# Editing a minibinder against a cofilin-like protein

The starting design is an 85-residue minibinder that lays its second and third helices against a cofilin-like protein from Branchiostoma.

Target: MASGIKVTDEVVAAYDEVKQKHKYKYVTFKVSDCETKIIVDTKVESSTYEEFQSSFPNDGARWSIYDFDYKNREGQDRNKLILVSWCPDSVKVKAKMMHASSTDALKKKCPATKVQATDYDELNFDEVRERILTTSQ

Starting design: DKSIEDLIEIYSEFQKIVKKMKKLAKKNPDKAKVFEKAEKAAKYTKKQIDELQGFDNPKLYRELRKVIKKDLNRKIKKYKKALKK

This is the structural model for those sequences.
């Protein structure tokens, strides 16, 4: 069944709290238990990247807006808002489809650089940094 | 539908990559974890293909197939790159 999942106003507000207000280091979203909408799961004011990376469940799909600090190839400090699309391989096909179709809707409402991950290695700091560097400076 | 046959062909390509990783893992302990991850990914992909074949709604089938195919192609790229390291 194609997803009819709505991005809630609460999700957009949480996105703005990261992007505009810098109140949170990251916020995480999930599909509601009734599978009708994307809701806010957590809001975190301070975190290391390793803590963020390990925060994702190995058996469930999530999204996150993370305020990503990195150094470019020239050693200069850079910052980019990333949208992590976390969907581990163990997720059933129907849930995987819901996640994929909802990711497009979420990206439209919460624009950020998309980073797809199916395991923790794909969220390794250097791997994410390299993906960002190949698409921006 | 020819769509499932295409997906099965791509899965066969991934299995060849996993076999190559198995050979590398025998020679290099550093490659054992990467092989184990690739093998697990292949097992989950097989289950996903089997699940897909149980859906008889044509629109849902096509959407699920697109998601599985895209993810499988991404896995192939990831593990081909890992083979070169």
């Amino acid at each position: 069944m194609a997803s009819g999942i709505k991005v809630t106003d609460e999700v957009v507000a949480a996105y703005d709290e990261v992007k505009q207000k810098h109140k949170y280091k990251y916020v995480t979203f999930k599909v509601s238990d009734c599978e009708t909408k994307i809701i806010v799961d957590t809001k975190v004011e301070s975190s290391t990247y390793e803590e963020f990376q390990s925060s994702f469940p190995n058996d469930g799909a999530r999204w996150s807006i993370y305020d990503f600090d990195y150094k470019n190839r020239e050693g200069q400090d850079r910052n980019k808002l990333i949208l992590v699309s976390w969907c581990p391989d163990s997720v059933k096909v129907k849930a995987k489809m819901m996640h994929a179709s909802s990711t497009d809707a979420l990206k439209k409402k919460c624009p950020a650089t998309k980073v797809q991950a199916t395991d923790y290695d794909e969220l390794n700091f250097d791997e994410v940094r390299e993906r960002i560097l190949t698409t921006s400076q | 539908d020819k769509s499932i046959e295409d997906l099965i062909e791509i899965y066969s390509e991934f299995q060849k990559i996993v076999k190559k990783m198995k050979k590398l893992a025998k020679k290099n302990p550093d490659k054992a974890k990467v092989f184990e991850k690739a093998e697990k990914a292949a097992k989950y992909t097989k289950k996903q293909i089997d699940e897909l074949q149980g859906f008889d709604n044509p629109k849902l089938y096509r959407e699920l197939r697109k998601v599985i195919k895209k993810d499988l192609n991404r896995k192939i790229k990831k593990y081909k790159k890992a083979l070169k390291k």

All structures and outcomes here come from computation, and none from measurement.

Binder L64, V67 and I68 cover a target helix bearing V93, K96 and M97, with binder Q48 and E51 alongside. Binder Y44 rests on the target loop at D89 and S90. Binder K37, R74, K75 and K78 form salt bridges with an acidic surface made of target D89, D119, D121 and E122. Each candidate is built from and compared with the working design, the best one so far.

## K37->E

Q: Is the K37->E variant going to bind the target worse?

A: Yes, it is predicted to bind worse. Binder K37, in helix 2, forms a salt bridge with target D121, while the glutamate cannot be placed reliably. Setting one acid beside another probably causes repulsion. The edit is dropped.

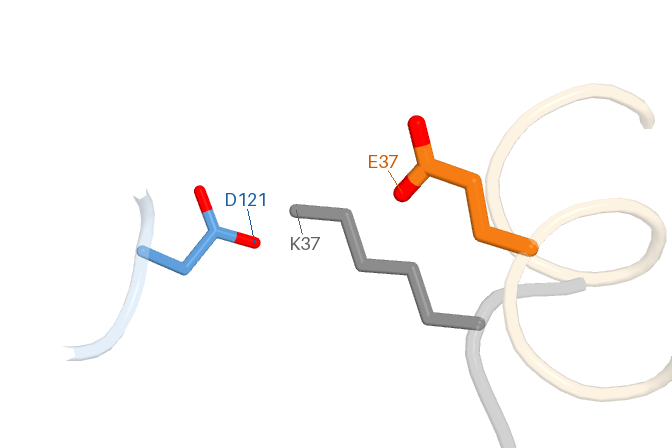
K37->E beside target D121, with the old side chain in gray, the new one in orange and target residues in blue. In every panel, a dashed line is a polar contact in that particular model; a bond that most other predictions lack is treated as absent in the text.

## Y44->H, E51->N and L64->V

Q: Does the variant with Y44->H, E51->N and L64->V hold the target more tightly?

A: Seemingly not; its predicted grip loosens greatly. Binder Y44 lies against target D89 and S90, E51 hydrogen-bonds to the backbone of target V93, and L64 covers target V93 and M97. The replacements are all smaller and may leave gaps, but their positions are uncertain and none can be blamed alone. All are discarded.

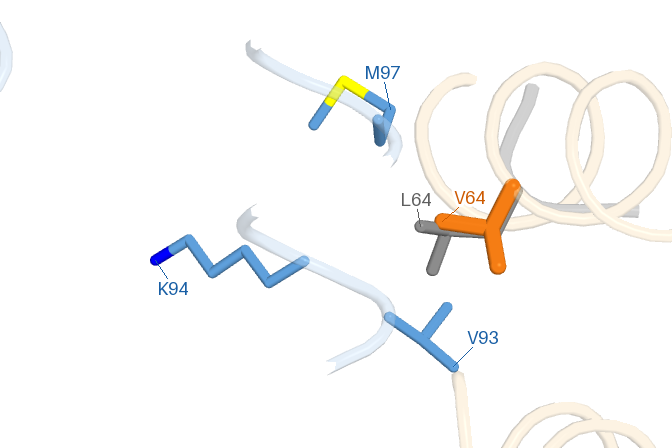
L64->V with target V93, K94 and M97.

## E39->Q, L64->M and K78->R

Q: Do E39->Q, L64->M and K78->R leave binding intact?

A: Yes, and they improve predicted binding. Binder position 39 has no lasting target contact either way. M64 still covers target V93 and M97, R78 keeps the salt bridges to target D119 and E122, and binder L60 now meets target M97. Flexible methionine may fit the hydrophobic patch better, or arginine may span the acids better, but the credit cannot be divided. This candidate becomes the working design.

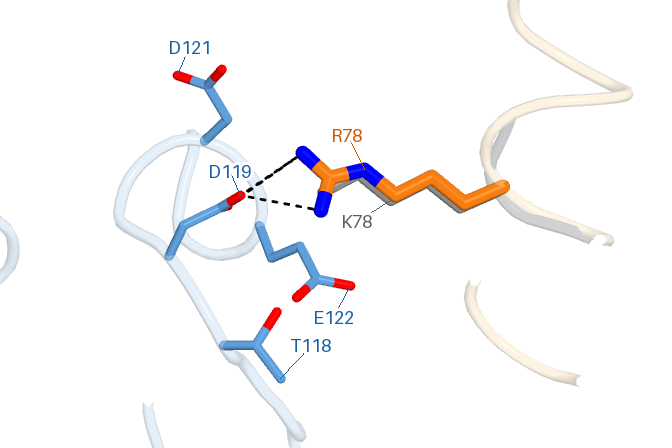
K78->R with target T118, D119, D121 and E122.

## K37->L

Q: Is binding lost with K37->L?

A: No, a gain is predicted. Leucine gives up the salt bridge to target D121 but still lies against that residue, and binder K33, a turn away, takes over the pairing. Position 37 evidently needs no charge, and leucine may help through packing or by favoring the helix. The edit is kept.

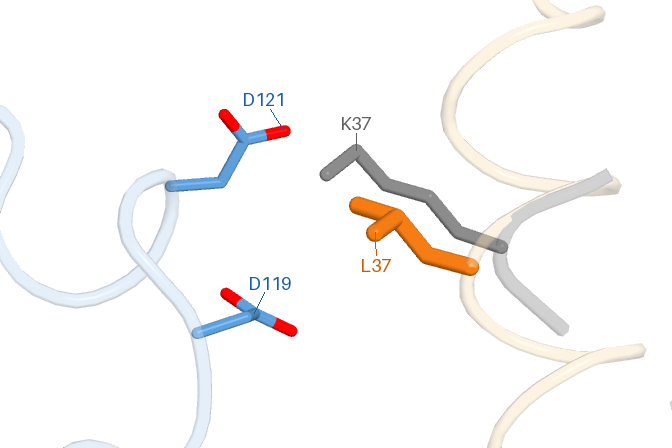
K37->L with target D119 and D121.

## K33->H, Y44->I and R74->N

Q: Would K33->H, Y44->I and R74->N be a gain or a loss for binding?

A: A large predicted loss. Binder H33 offers target D121 a hydrogen bond in place of a salt bridge, and I44 touches target D89 but not S90. Binder R74 pairs with target E122 and hydrogen-bonds to the backbone of target Q116, whereas the short, neutral N74 only grazes Q116. Binder E51 and M64 also lose their packing against target V93 and K94, respectively. Any of these losses could contribute, and the edits are dropped.

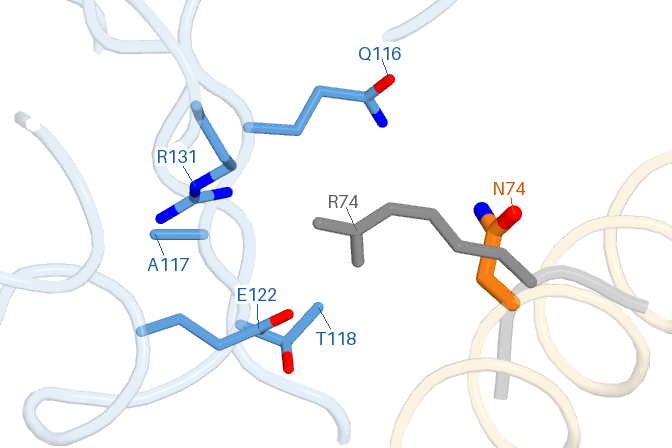
R74->N with target Q116, A117, T118, E122 and R131.

## A41->I, M64->Y and R74->Y

Q: Is the variant with A41->I, M64->Y and R74->Y going to bind worse?

A: Yes, far worse in the prediction, with no dependable placement for the new side chains. Binder A41 just brushes target D89, and M64 sits against target V93, K94 and M97, so added bulk could crowd either site. Tyrosine at 74 also lacks the charge that pairs with target E122. The working design stands.

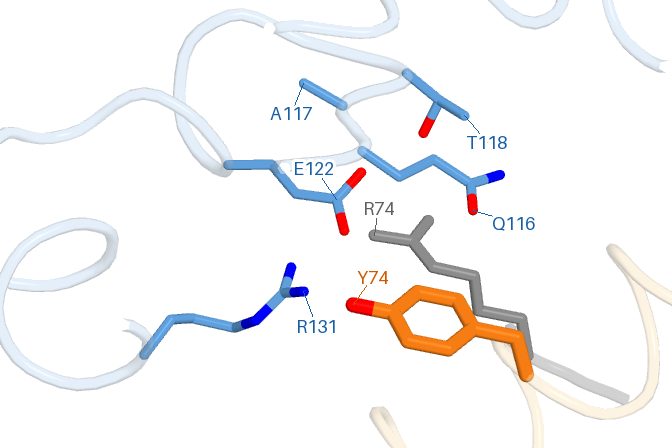
R74->Y, laid onto the earlier design's pose, with target Q116, E122 and R131.

## K33->E, L37->A and R74->M

Q: Does the variant with K33->E, L37->A and R74->M hold on more tightly?

A: Seemingly not; its modelled grip is far looser. The new contacts are uncertain, but the old ones suggest why. Binder K33 and L37 both meet target D121, which would now face a like charge and less packing, and methionine cannot replace the salt bridge from binder R74 to target E122. Nothing is carried forward.

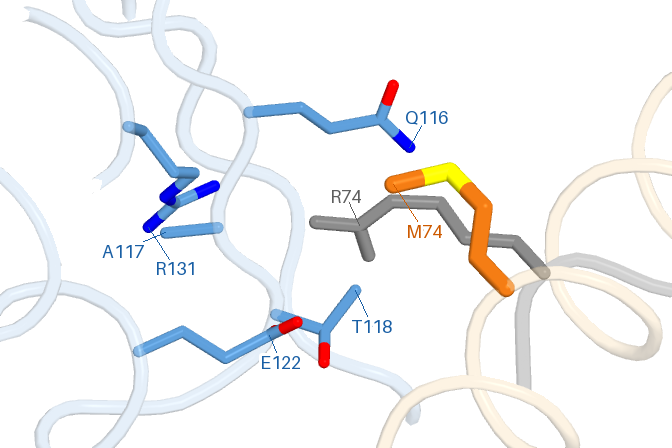
R74->M with target Q116, E122 and R131.

## L60->M

Q: Does L60->M leave binding intact?

A: Yes, predicted binding is essentially untouched. Binder L60, in helix 3, touches target M97, and methionine does so while also reaching target M1. Either hydrophobic side chain appears to serve, so L60 stays.

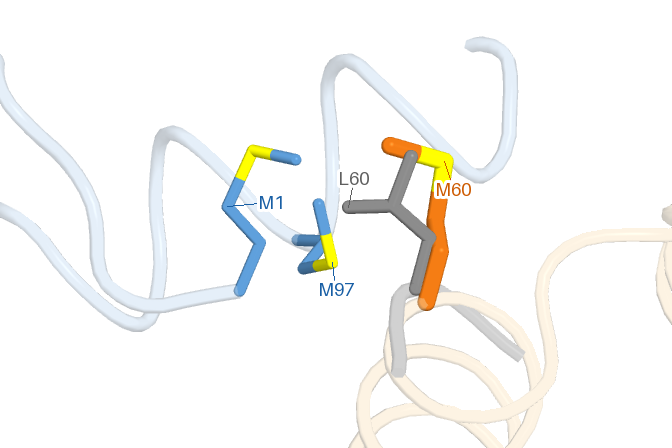
L60->M with target M1 and M97.

## A41->L, E51->Q and R74->E

Q: Is binding lost with A41->L, E51->Q and R74->E?

A: Yes, computed binding declines sharply, and none of the new residues has a trustworthy position. Binder A41 lies by target D89, E51 against target V93, and R74 against target Q116 and E122. Reversing the charge at 74 plausibly repels E122, though the other edits may share the blame. The candidate is set aside.

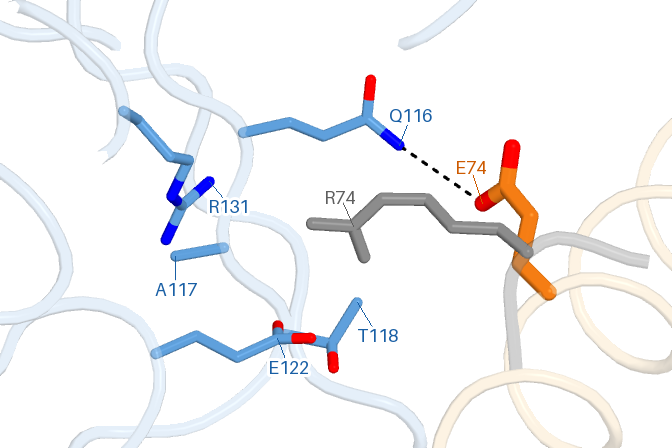
R74->E with target Q116, E122 and R131.

## R78->G

Q: Would R78->G be a gain or a loss for binding?

A: A large loss is predicted. Binder R78 forms salt bridges with target D119 and E122 and rests against E122. Glycine, whose placement is uncertain, has no side chain for either job and may also destabilize helix 3. This lone edit shows that position 78 matters in the model, and R78 stays.

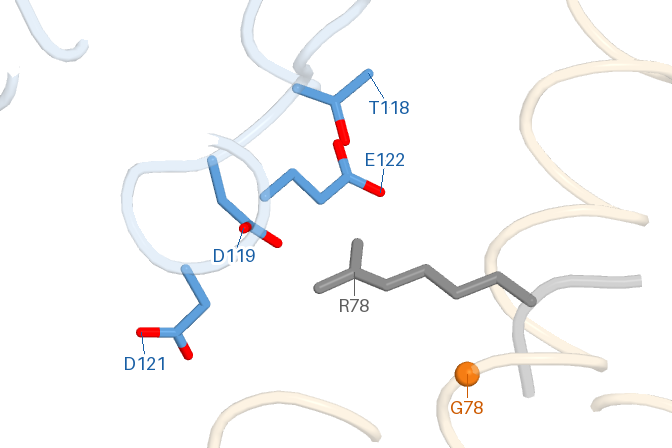
R78->G with target T118, D119, D121 and E122.

## Q48->D

Q: Is the Q48->D variant going to bind the target worse?

A: No, it is expected to bind better. Binder Q48, in helix 2, hydrogen-bonds to the backbone of target D89 and touches target V93 and K96. Aspartate loses that hydrogen bond, keeps the V93 contact and forms a salt bridge with K96, which binder D71 gives up. Position 48 may be the better place from which to meet that lysine's charge. The edit joins the working design.

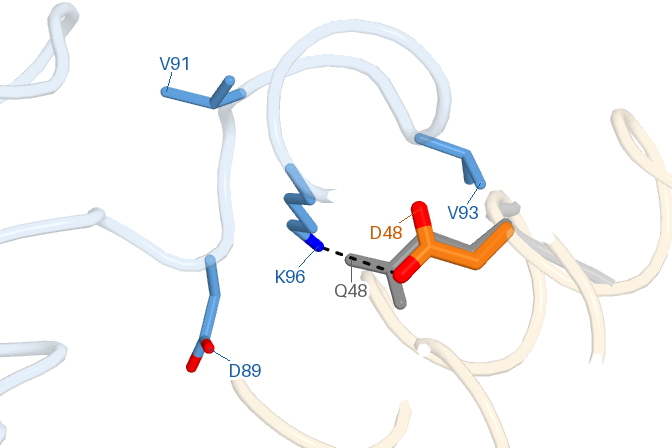
Q48->D with target D89, V91, V93 and K96.

## K33->Q

Q: Does the K33->Q variant hold on to the target more tightly?

A: Seemingly not; its predicted grip stays similar. The salt bridge from binder K33 to target D121 gives way to a glancing contact. That bridge seems to add little, so it may not explain the earlier gain from K37->L. K33 is retained.

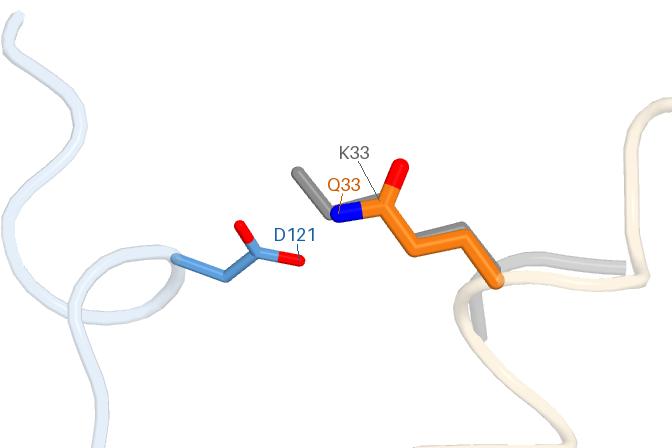
K33->Q with target D121.

## V67->F

Q: Does V67->F leave binding intact?

A: Yes, modelled binding is about the same. Binder V67 touches target K96 and M97, and phenylalanine extends this to V93 and A100. Binder L37 also reaches target D119, but binder K75 loses its hydrogen bond to target T118, and binder D71 nears the like charge of target D89. Gains and costs may cancel, and V67 stays.

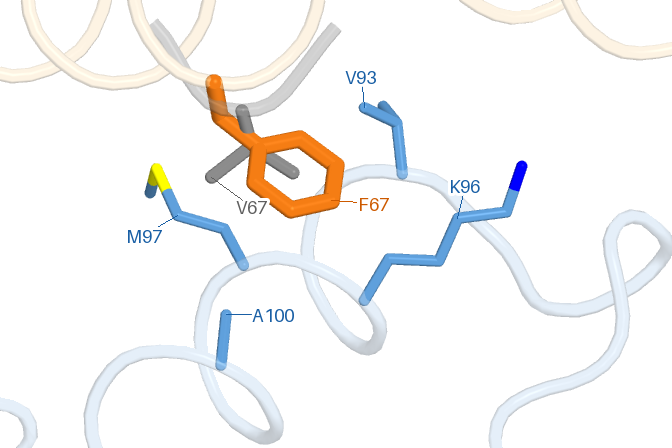
V67->F with target V93, K96, M97 and A100.

## K81->R

Q: Is binding lost with K81->R?

A: No, it is predicted to be preserved. Neither side chain at this site, late in binder helix 3, engages the target consistently, and the charge is unchanged. The edit is not adopted.

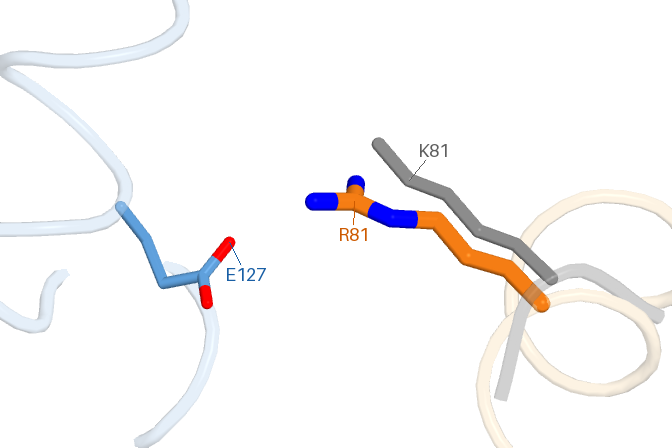
K81->R with target E127.

## D50->G

Q: Would D50->G be a gain or a loss for binding?

A: Neither one, as computed. Binder position 50, in helix 2, has no stable target contact before or after, which may be why glycine is tolerated here and not at 78. D50 remains.

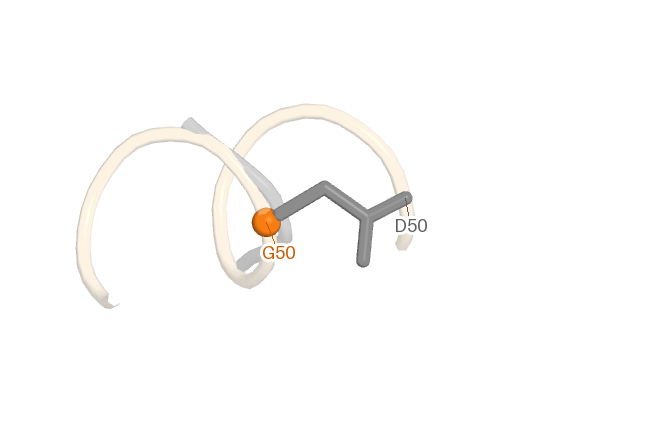
D50->G, with no target residue near enough to draw.

## Y44->A, E51->Q and R74->Q

Q: Is the variant with Y44->A, E51->Q and R74->Q going to bind worse?

A: Yes, weaker binding is predicted. Binder A44 keeps target D89 but loses S90. Q74 hydrogen-bonds to target Q116 but loses the packing there and the salt bridge to target E122. Q51 stays against target V93 and adds a hydrogen bond to its backbone, while binder L37 gains target D119. The losses at 44 and 74 probably outweigh these additions, and the edits are dropped.

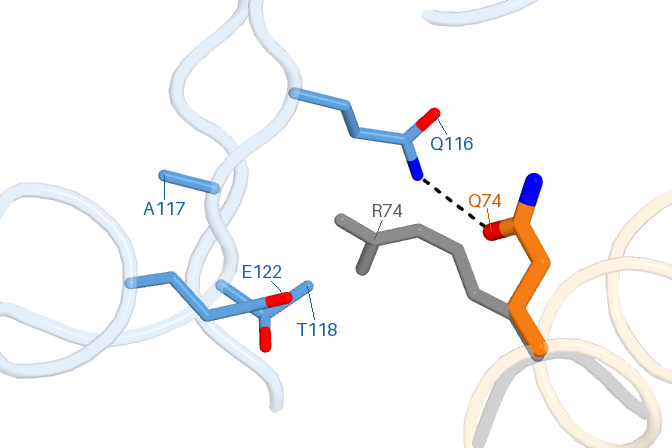
R74->Q with target Q116, A117, T118 and E122.

## D71->E

Q: Does the D71->E variant hold on to the target more tightly?

A: Seemingly not; its computed grip stays similar. Binder D71 only skims target K96 and Q116, and glutamate makes no persistent contact. With binder D48 already pairing with K96, a longer acid seems to have little to add. D71 stays.

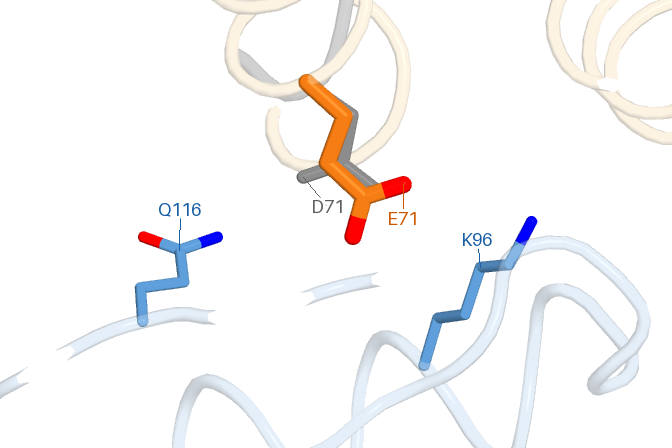
D71->E with target K96 and Q116.

## What this target wants from a binder

The best design carries E39->Q, L64->M, K78->R, K37->L and Q48->D. It is predicted to bind far better than the start, and its interface is modelled with confidence.

Final design: DKSIEDLIEIYSEFQKIVKKMKKLAKKNPDKAKVFELAQKAAKYTKKDIDELQGFDNPKLYREMRKVIKKDLNRKIKRYKKALKK

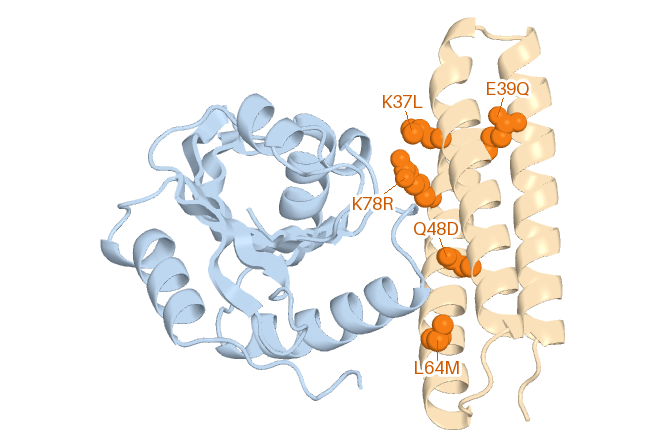
The final complex, with the target in pale blue, the binder in pale orange and side chains that differ from the start as orange spheres.

The predictions favor hydrophobic cover over target V93 and M97, supplied by binder L60, M64, V67 and I68. Extra contact from 60 or 67 brings no clear gain, and valine or tyrosine at 64 appears only in much poorer combinations. Beside this patch, they favor aspartate at binder 48 to pair with target K96. Binder Y44 covers target D89 and S90, and candidates that shrink it fare worse, always alongside other edits.

Against the target's acids, the predictions favor long, positive side chains: binder R78 for target D119 and E122, and probably R74 for target E122 and Q116. Every candidate replacing R74 does worse, though none changes it alone. Binder K75 pairs with target D89 but is untested. Target D121 seems not to need a salt bridge, since leucine beats lysine at binder 37 and glutamine serves at 33.

The changes to avoid, by these predictions, are an acid at binder 37, removing the side chain at 78 and, less certainly, giving up R74 or Y44.